A minibinder on the surface of ribosomal silencing factor RsfS

The surface that the binder covered on RsfS, a ribosomal silencing factor from Gammaproteobacteria, was a stretch of β-sheet with helices along one side and loops at its edges. It mixed aliphatic and aromatic side chains with several acidic ones. All that is said here about binding comes from computed structures, and neither the structures nor the outcomes were measured.

Target sequence: MQINYLKEIVIAALEEIKGQNIKILDVTNLTDIADYMIISSGTSHRQVRALANEIVEKCKAAGCPPISVEGEQHGEWVLVDIGAIITHIMLPEVRNFYCLEKLWDNSLLVEIENIS

Starting binder, 80 residues: MFERIAELAELIADNWGPNIEEEYGDEIEELASLLMKAVKDLSVSSSLRKRALFIIVRLHNGDEGLEEPLRELAEGFRAQ

Predicted starting complex, target first:
């Protein structure tokens, strides 16, 4: 499975369920726990869970079932680990508090500009 | 920083229960803050950095069953 195809699957799932503020961070040169971090927001616990579930279902259908999903039952911050891609779905206030984008600042602006 | 992570992780694990956030909320916040720094610290092993990230998420959500993961985290950071 090509990483670009998997990235497109995740983005499509997020767009289908109307995920907000989709941000894609290329972290290959910053950390080795993933190649990409994708961050999006849901406006409610229900939407956060729905976004995560759609990612899981699309990745399974593509033959790339996630390694793990954390926080799905709570819906404040769900982490979907797909191996090369780690996806964070968060309520806006949770996202603003943790500021994951700043954790890997050097790649931040490049990936945002590719999402217009 | 690594010893403080281990101390906080053990403290929270030793007192794990339904009132952990009420009684140890400040310690949980400090642990999460230090783990956020550890996730980007390349001197920390890859597996430990990934565990740290997952524990931050679980601490935020208030997941049950964190006692053993927190003890393992403490052990990992002491071995660094």
């Amino acid at each position: 499975m090509q990483i670009n195809y998997l990235k497109e699957i995740v983005i499509a799932a997020l767009e289908e369920i109307k995920g907000q503020n989709i941000k894609i961070l290329d972290v290959t040169n910053l950390t080795d726990i993933a190649d990409y971090m994708i961050i999006s927001s849901g406006t409610s616990h229900r939407q956060v869970r729905a976004l995560a579930n759609e990612i899981v279902e699309k990745c399974k259908a593509a033959g790339c079932p996630p390694i793990s999903v954390e926080g799905e039952q709570h819906g404040e911050w769900v982490l979907v680990d797909i191996g090369a891609i780690i996806t964070h779905i968060m309520l806006p206030e949770v996202r603003n508090f943790y500021c994951l984008e700043k954790l890997w600042d050097n790649s931040l602006l490049v990936e945002i500009e590719n999402i217009s | 920083m690594f010893e403080r992570i281990a101390e906080l992780a053990e403290l929270i694990a030793d007192n794990w229960g339904p009132n952990i956030e009420e009684e140890y909320g400040d310690e949980i916040e400090e642990l999460a803050s230090l783990l956020m720094k550890a996730v980007k610290d390349l001197s920390v092993s890859s597996s430990l950095r990934k565990r740290a990230l997952f524990i931050i998420v679980r601490l935020h959500n208030g997941d049950e069953g964190l006692e053993e993961p927190l003890r393992e985290l403490a052990e990992g950071f002491r071995a660094q």

The binder's third helix lay across the target's Leu79, Trp77 and Asp81, while its second helix met the target's Tyr98, Leu103 and Trp104. A script made each step's changes to the incumbent, the best design up to that point.

The first step, F54Y, was predicted to improve binding. In the binder's third helix, Phe54 had rested on the target's Glu70, Leu79 and Asp81. Tyrosine kept those contacts, reached Ser68 and formed a hydrogen bond to Asp81. Its hydroxyl probably suited a site where a greasy patch bordered acidic groups. This design became the incumbent.

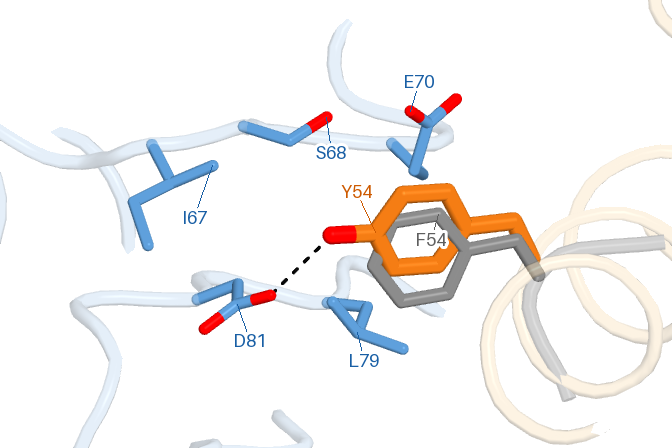
F54Y, with the old side chain in gray, the new one in orange and the target's Ile67, Ser68, Glu70, Leu79 and Asp81 in blue. Dashes in these pictures mark polar contacts in a single prediction; the text goes by what most predictions agree on, which may be fewer bonds.

With H60L, the modelled interface deteriorated sharply. The binder's His60, further along the same helix, had hydrogen-bonded to the target's Glu76 and Tyr98 while nestling against Trp77 and Val94. Leucine, which has no polar side-chain atoms, kept only nonpolar contact with Trp77 and Tyr98. Hydrophobic bulk alone appeared insufficient here, and histidine stayed.

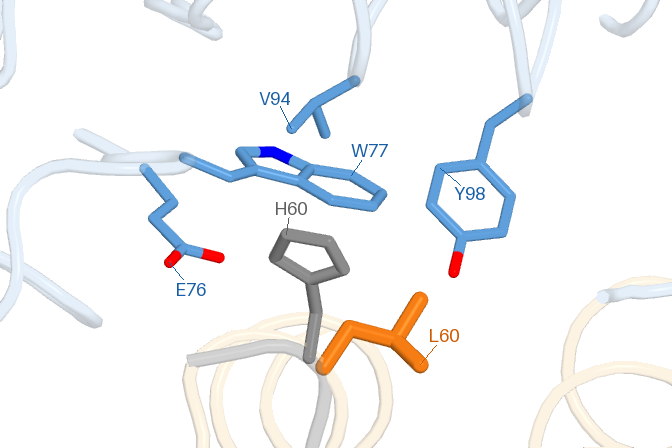
H60L beside the target's Glu76, Trp77, Val94 and Tyr98.

K37E left the ranking essentially unchanged. Neither lysine nor glutamate at this position in the binder's second helix made lasting contact with the target, which may be why reversing the charge mattered so little. The incumbent stood.

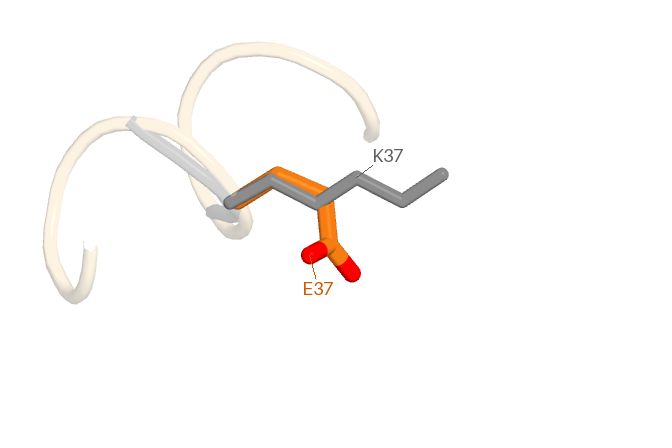
K37E, with no target residue near enough to be drawn.

A32I gave a better predicted binder. Ala32, also in the binder's second helix, had no stable contact with the target, whereas the longer isoleucine reached the ring of the target's Tyr98. The added nonpolar contact plausibly outweighed the binder's His60 easing its packing against the target's Glu76. Ile32 was carried forward.

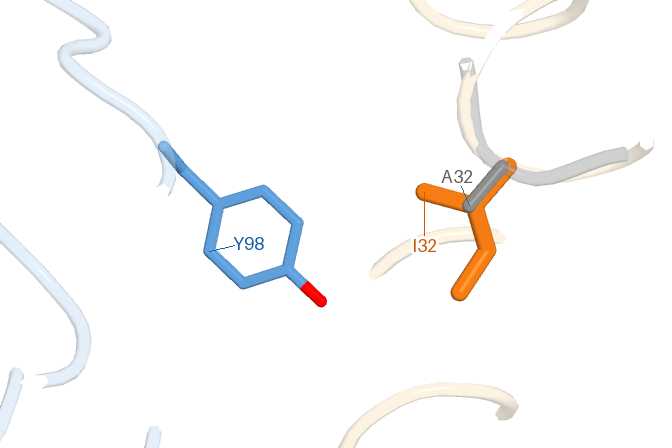
A32I next to the target's Tyr98.

The pair L42E/L66V ranked higher than the incumbent. Leu42, in a binder loop, had only grazed the target's Leu30 and Thr31, and glutamate there held no contact. Position 66, in the binder's fourth helix, stayed clear of the target with either residue. Elsewhere, the binder's Asn61 and Asp63 settled against the target's Gly71, and Asp63 exchanged the nearby negative charge of the target's Glu70 for that of Glu72. The contacts did not clearly explain the gain, and neither change could be credited alone. Both joined the incumbent.

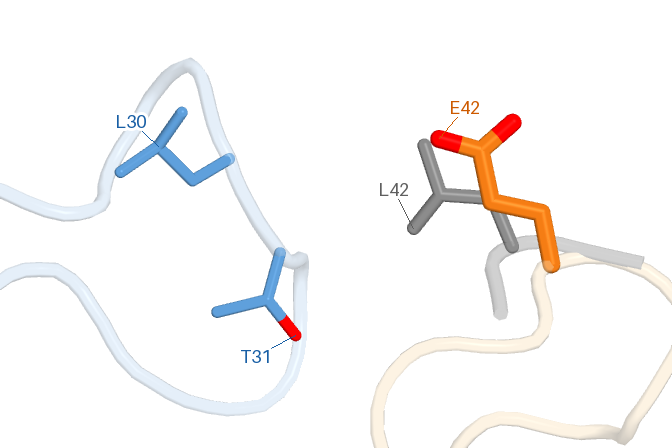
L42E near the target's Leu30 and Thr31.

Next, I32V/D63E was predicted to impair binding. The shorter valine hardly reached the target's Tyr98. Asp63, in the loop after the binder's third helix, had hydrogen-bonded to the backbone of the target's Gln73 and His74; glutamate bonded to the Gly71 backbone instead and lay near the like-charged Glu70. The binder's Glu64 also lost its backbone hydrogen bond to the target's Gln73. Either change could have been responsible, and both were dropped.

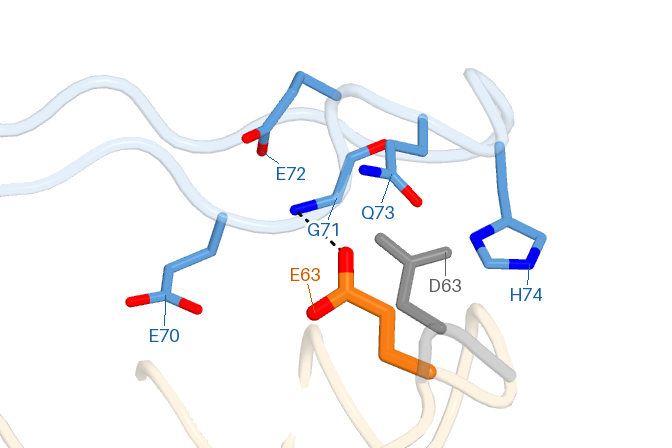
D63E along the target's Glu70, Gly71, Glu72, Gln73 and His74.

N61E/E64I produced a much poorer predicted binder. Asn61, at the end of the binder's third helix, had hydrogen-bonded to the backbone of the target's Glu76 and Trp77. Glutamate extended that bonding to His74 and Gly75 but brought a negative charge close to Glu76. The binder's Ile64 merely brushed the target's Gln73, without the earlier backbone bond. Repulsion or a loosened loop may have outweighed the added hydrogen bonds, and the pair was rejected.

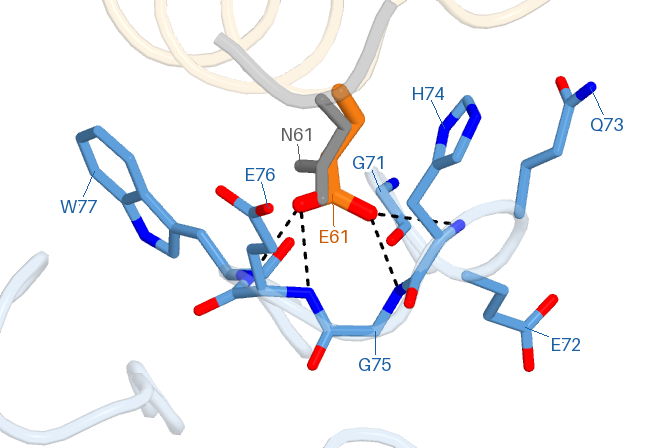
N61E beside the target's residues from Gly71 to Trp77.

V57D/N61Y ranked far lower. The binder's Val57 had sat against the target's Glu70, Trp77 and Leu79, with Asn61 one helical turn away. The variant could not be placed reliably on the target, so there were no new contacts to interpret. A carboxylate on a largely nonpolar patch could be costly, as could a bulky ring in place of a small amide, but the step did not separate them. Neither was kept.

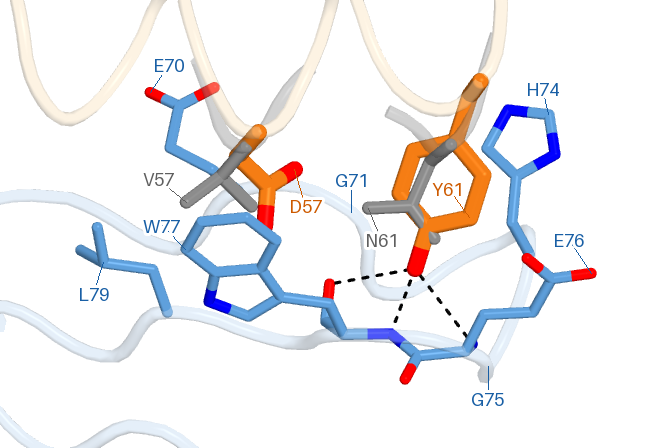
V57D/N61Y with the target's Glu70, His74, Glu76, Trp77 and Leu79.

R49A was expected to hurt binding. Near the start of the binder's third helix, Arg49 had made a salt bridge with the target's Asp32 and a hydrogen bond to Thr31. Alanine offered only contact with the target's Ile33. Although the binder's Ser46 now leaned on the target's Asp32, that apparently could not replace the charge pair, and arginine remained.

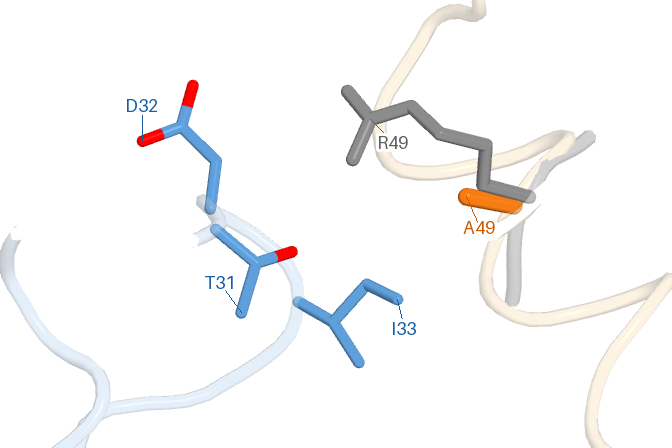
R49A by the target's Thr31, Asp32 and Ile33.

Under K50R/Y54M, the modelled interface deteriorated greatly. The binder's Arg50 kept lysine's salt bridge to the target's Asp81 and added hydrogen bonds to the backbone of Ile33 and Gly83. The binder's Met54, however, gave up tyrosine's contacts with the target's Ser68 and Leu79 and its hydrogen bond to Asp81. Losing the tyrosine was a plausible cause, given the first step, though arginine was never tested alone. The incumbent stayed.

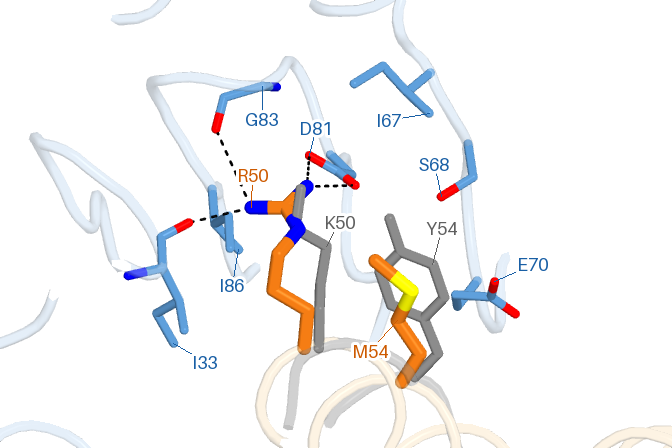
K50R/Y54M among the target's Ile33, Ser68, Glu70, Asp81, Gly83 and Ile86.

H60W was predicted to impair binding severely. Tryptophan on the binder still hydrogen-bonded to the target's Glu76, lay against Trp77, Val94 and Tyr98, and even reached Phe97. Like leucine, though, it lacked the hydrogen bond to Tyr98. The two variants suggested that this site favored histidine's compact ring, whose nitrogens can serve partners on either side. His60 was retained.

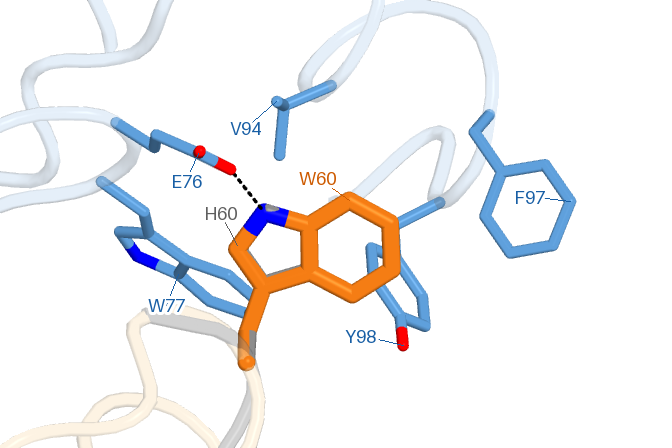
H60W amid the target's Glu76, Trp77, Val94, Phe97 and Tyr98.

R49I ranked below the incumbent and was set aside. Like alanine, isoleucine at this binder position touched the target's Ile33 and left Thr31 and Asp32 without arginine's polar bonds. The binder's Asp63 and Glu64 also lost some hold on the distant target loop. A larger nonpolar group seemed no remedy for the missing salt bridge.

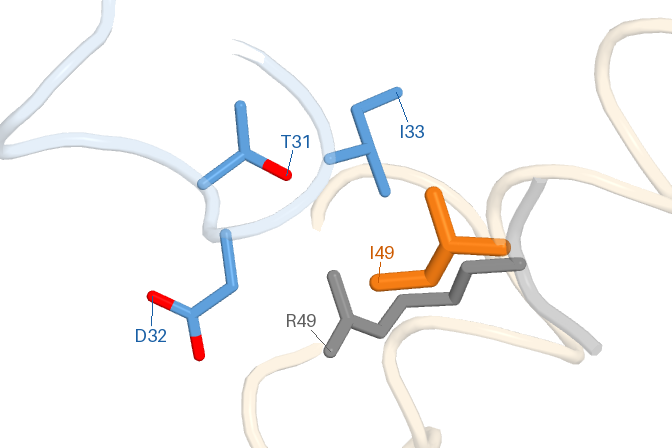
R49I near the target's Thr31, Asp32 and Ile33.

L53A made a poorer predicted binder. Leu53, midway along the binder's third helix, had fitted against the target's Leu79 and His88. Alanine scarcely met Leu79 and no longer reached His88, probably leaving a gap over the sheet. Leucine stayed.

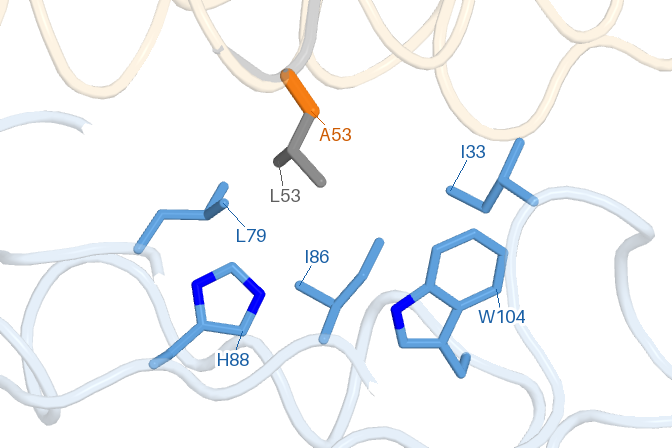
L53A with the target's Ile33, Leu79, Ile86, His88 and Trp104.

R58H, too, was expected to hurt. Arg58, on the binder's third helix, had formed a salt bridge with the target's Glu70. Histidine still touched Glu70 and hydrogen-bonded to it, but this shorter, mostly neutral side chain likely complemented the acid less well. The binder's Asn61 and Asp63 also slipped off the target's Gly71. The change was discarded.

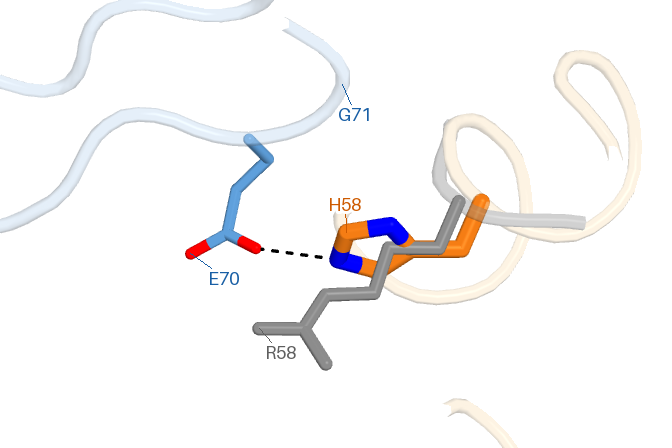
R58H beside the target's Glu70 and Gly71.

L53R ranked far below the incumbent. The binder's arginine left the target's Leu79 and His88 and lay instead against Ile33, Ile86 and Trp104, nonpolar neighbors that offered its charge no partner. The binder's Lys50 also lost touch with the target's Ile33. Together with the alanine result, this suggested a need for a nonpolar side chain of about leucine's size, and Leu53 remained.

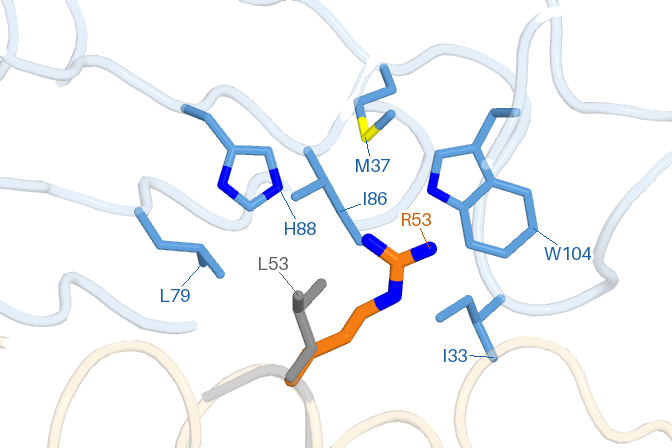
L53R among the target's Ile33, Met37, Leu79, Ile86, His88 and Trp104.

M36R was predicted to make no appreciable difference to binding. Met36, in the binder's second helix, had rested on the target's Leu103. Arginine lay instead against the target's Tyr98 and hydrogen-bonded to its backbone. The exchange seemed roughly even, so the incumbent kept methionine.

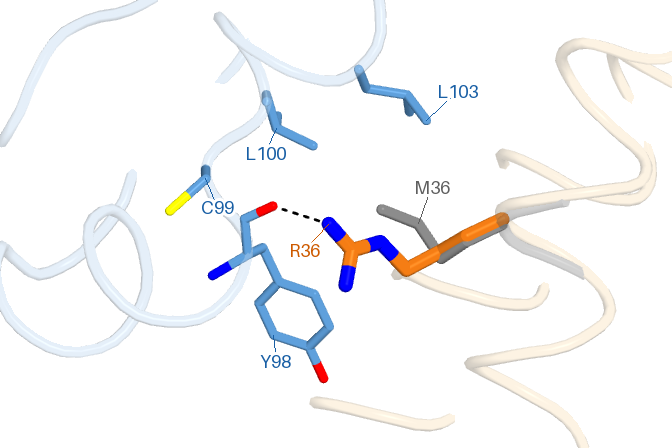
M36R near the target's Tyr98, Cys99, Leu100 and Leu103.

With R49Y, the modelled interface deteriorated badly. The binder's tyrosine lay against the target's Thr31 and Ile33 and hydrogen-bonded to Trp104, but the salt bridge to Asp32 was gone, and the binder's Val39 lost contact with that same tryptophan. All the replacements at position 49 had removed the positive charge; the rigid ring may additionally have crowded the site. Arg49 stayed.

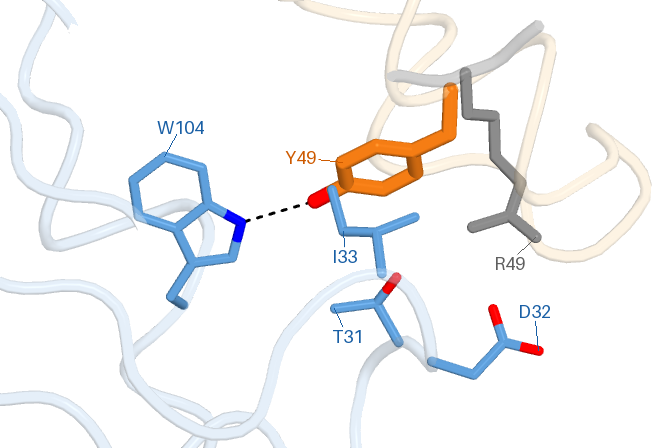
R49Y with the target's Thr31, Asp32, Ile33 and Trp104.

D63N ranked lower and was not adopted. Asparagine removed the binder's negative charge near the target's Glu72, yet it only skimmed His74 and lost the hydrogen bonds to the backbone of Gln73 and His74. The binder's Glu64 let go of the target's Gln73 as well. Aspartate's fit to this loop apparently mattered more than the repulsion, consistent with the earlier step that placed glutamate here.

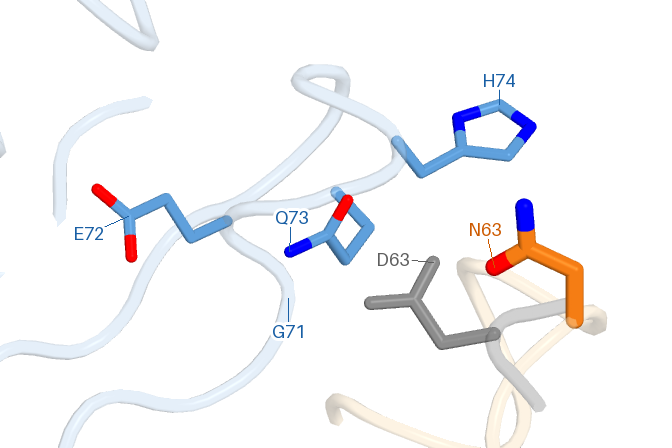
D63N along the target's Gly71, Glu72, Gln73 and His74.

The best design overall carried A32I/L42E/F54Y/L66V. It ranked far above the starting binder, and its interface was predicted with confidence.

Final sequence: MFERIAELAELIADNWGPNIEEEYGDEIEELISLLMKAVKDESVSSSLRKRALYIIVRLHNGDEGVEEPLRELAEGFRAQ

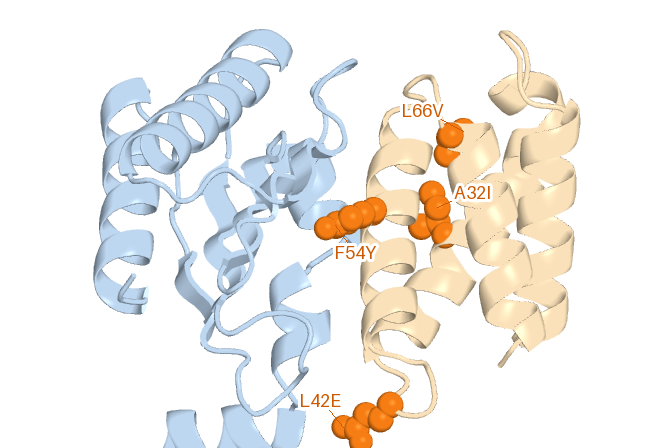
The final complex, with the target in pale blue, the binder in pale orange and the side chains that differ from the start as orange spheres.

The predictions favored a binder with a well-fitted nonpolar center and specific polar partners around it. At the center, the binder's Leu53 and Val57 covered the target's Leu79, His88 and Trp77, although valine was never varied alone. Binder position 54 did best with tyrosine, which both packed on the sheet and hydrogen-bonded to the target's Asp81. Position 60 favored histidine, bridging the target's Glu76 and Tyr98, and position 32 benefited from a nonpolar side chain long enough to reach that same target tyrosine.

Around this center, the models preferred arginine at binder positions 49 and 58, facing the target's Asp32 and Glu70, while the binder's Lys50 paired with the target's Asp81. The binder's Asp63 held the backbone of the target's loop at Gln73 and His74, with Asn61 bonding nearby, though the latter was changed only in combinations. Binder positions 36 and 37 tolerated the replacements tried, and Glu42 and Val66 helped as a pair for unclear reasons. What the predictions disfavored was shrinking or charging Leu53, swapping His60 for a greasier or larger residue, neutralizing Asp63, and trading away the salt bridges, even for new contacts elsewhere.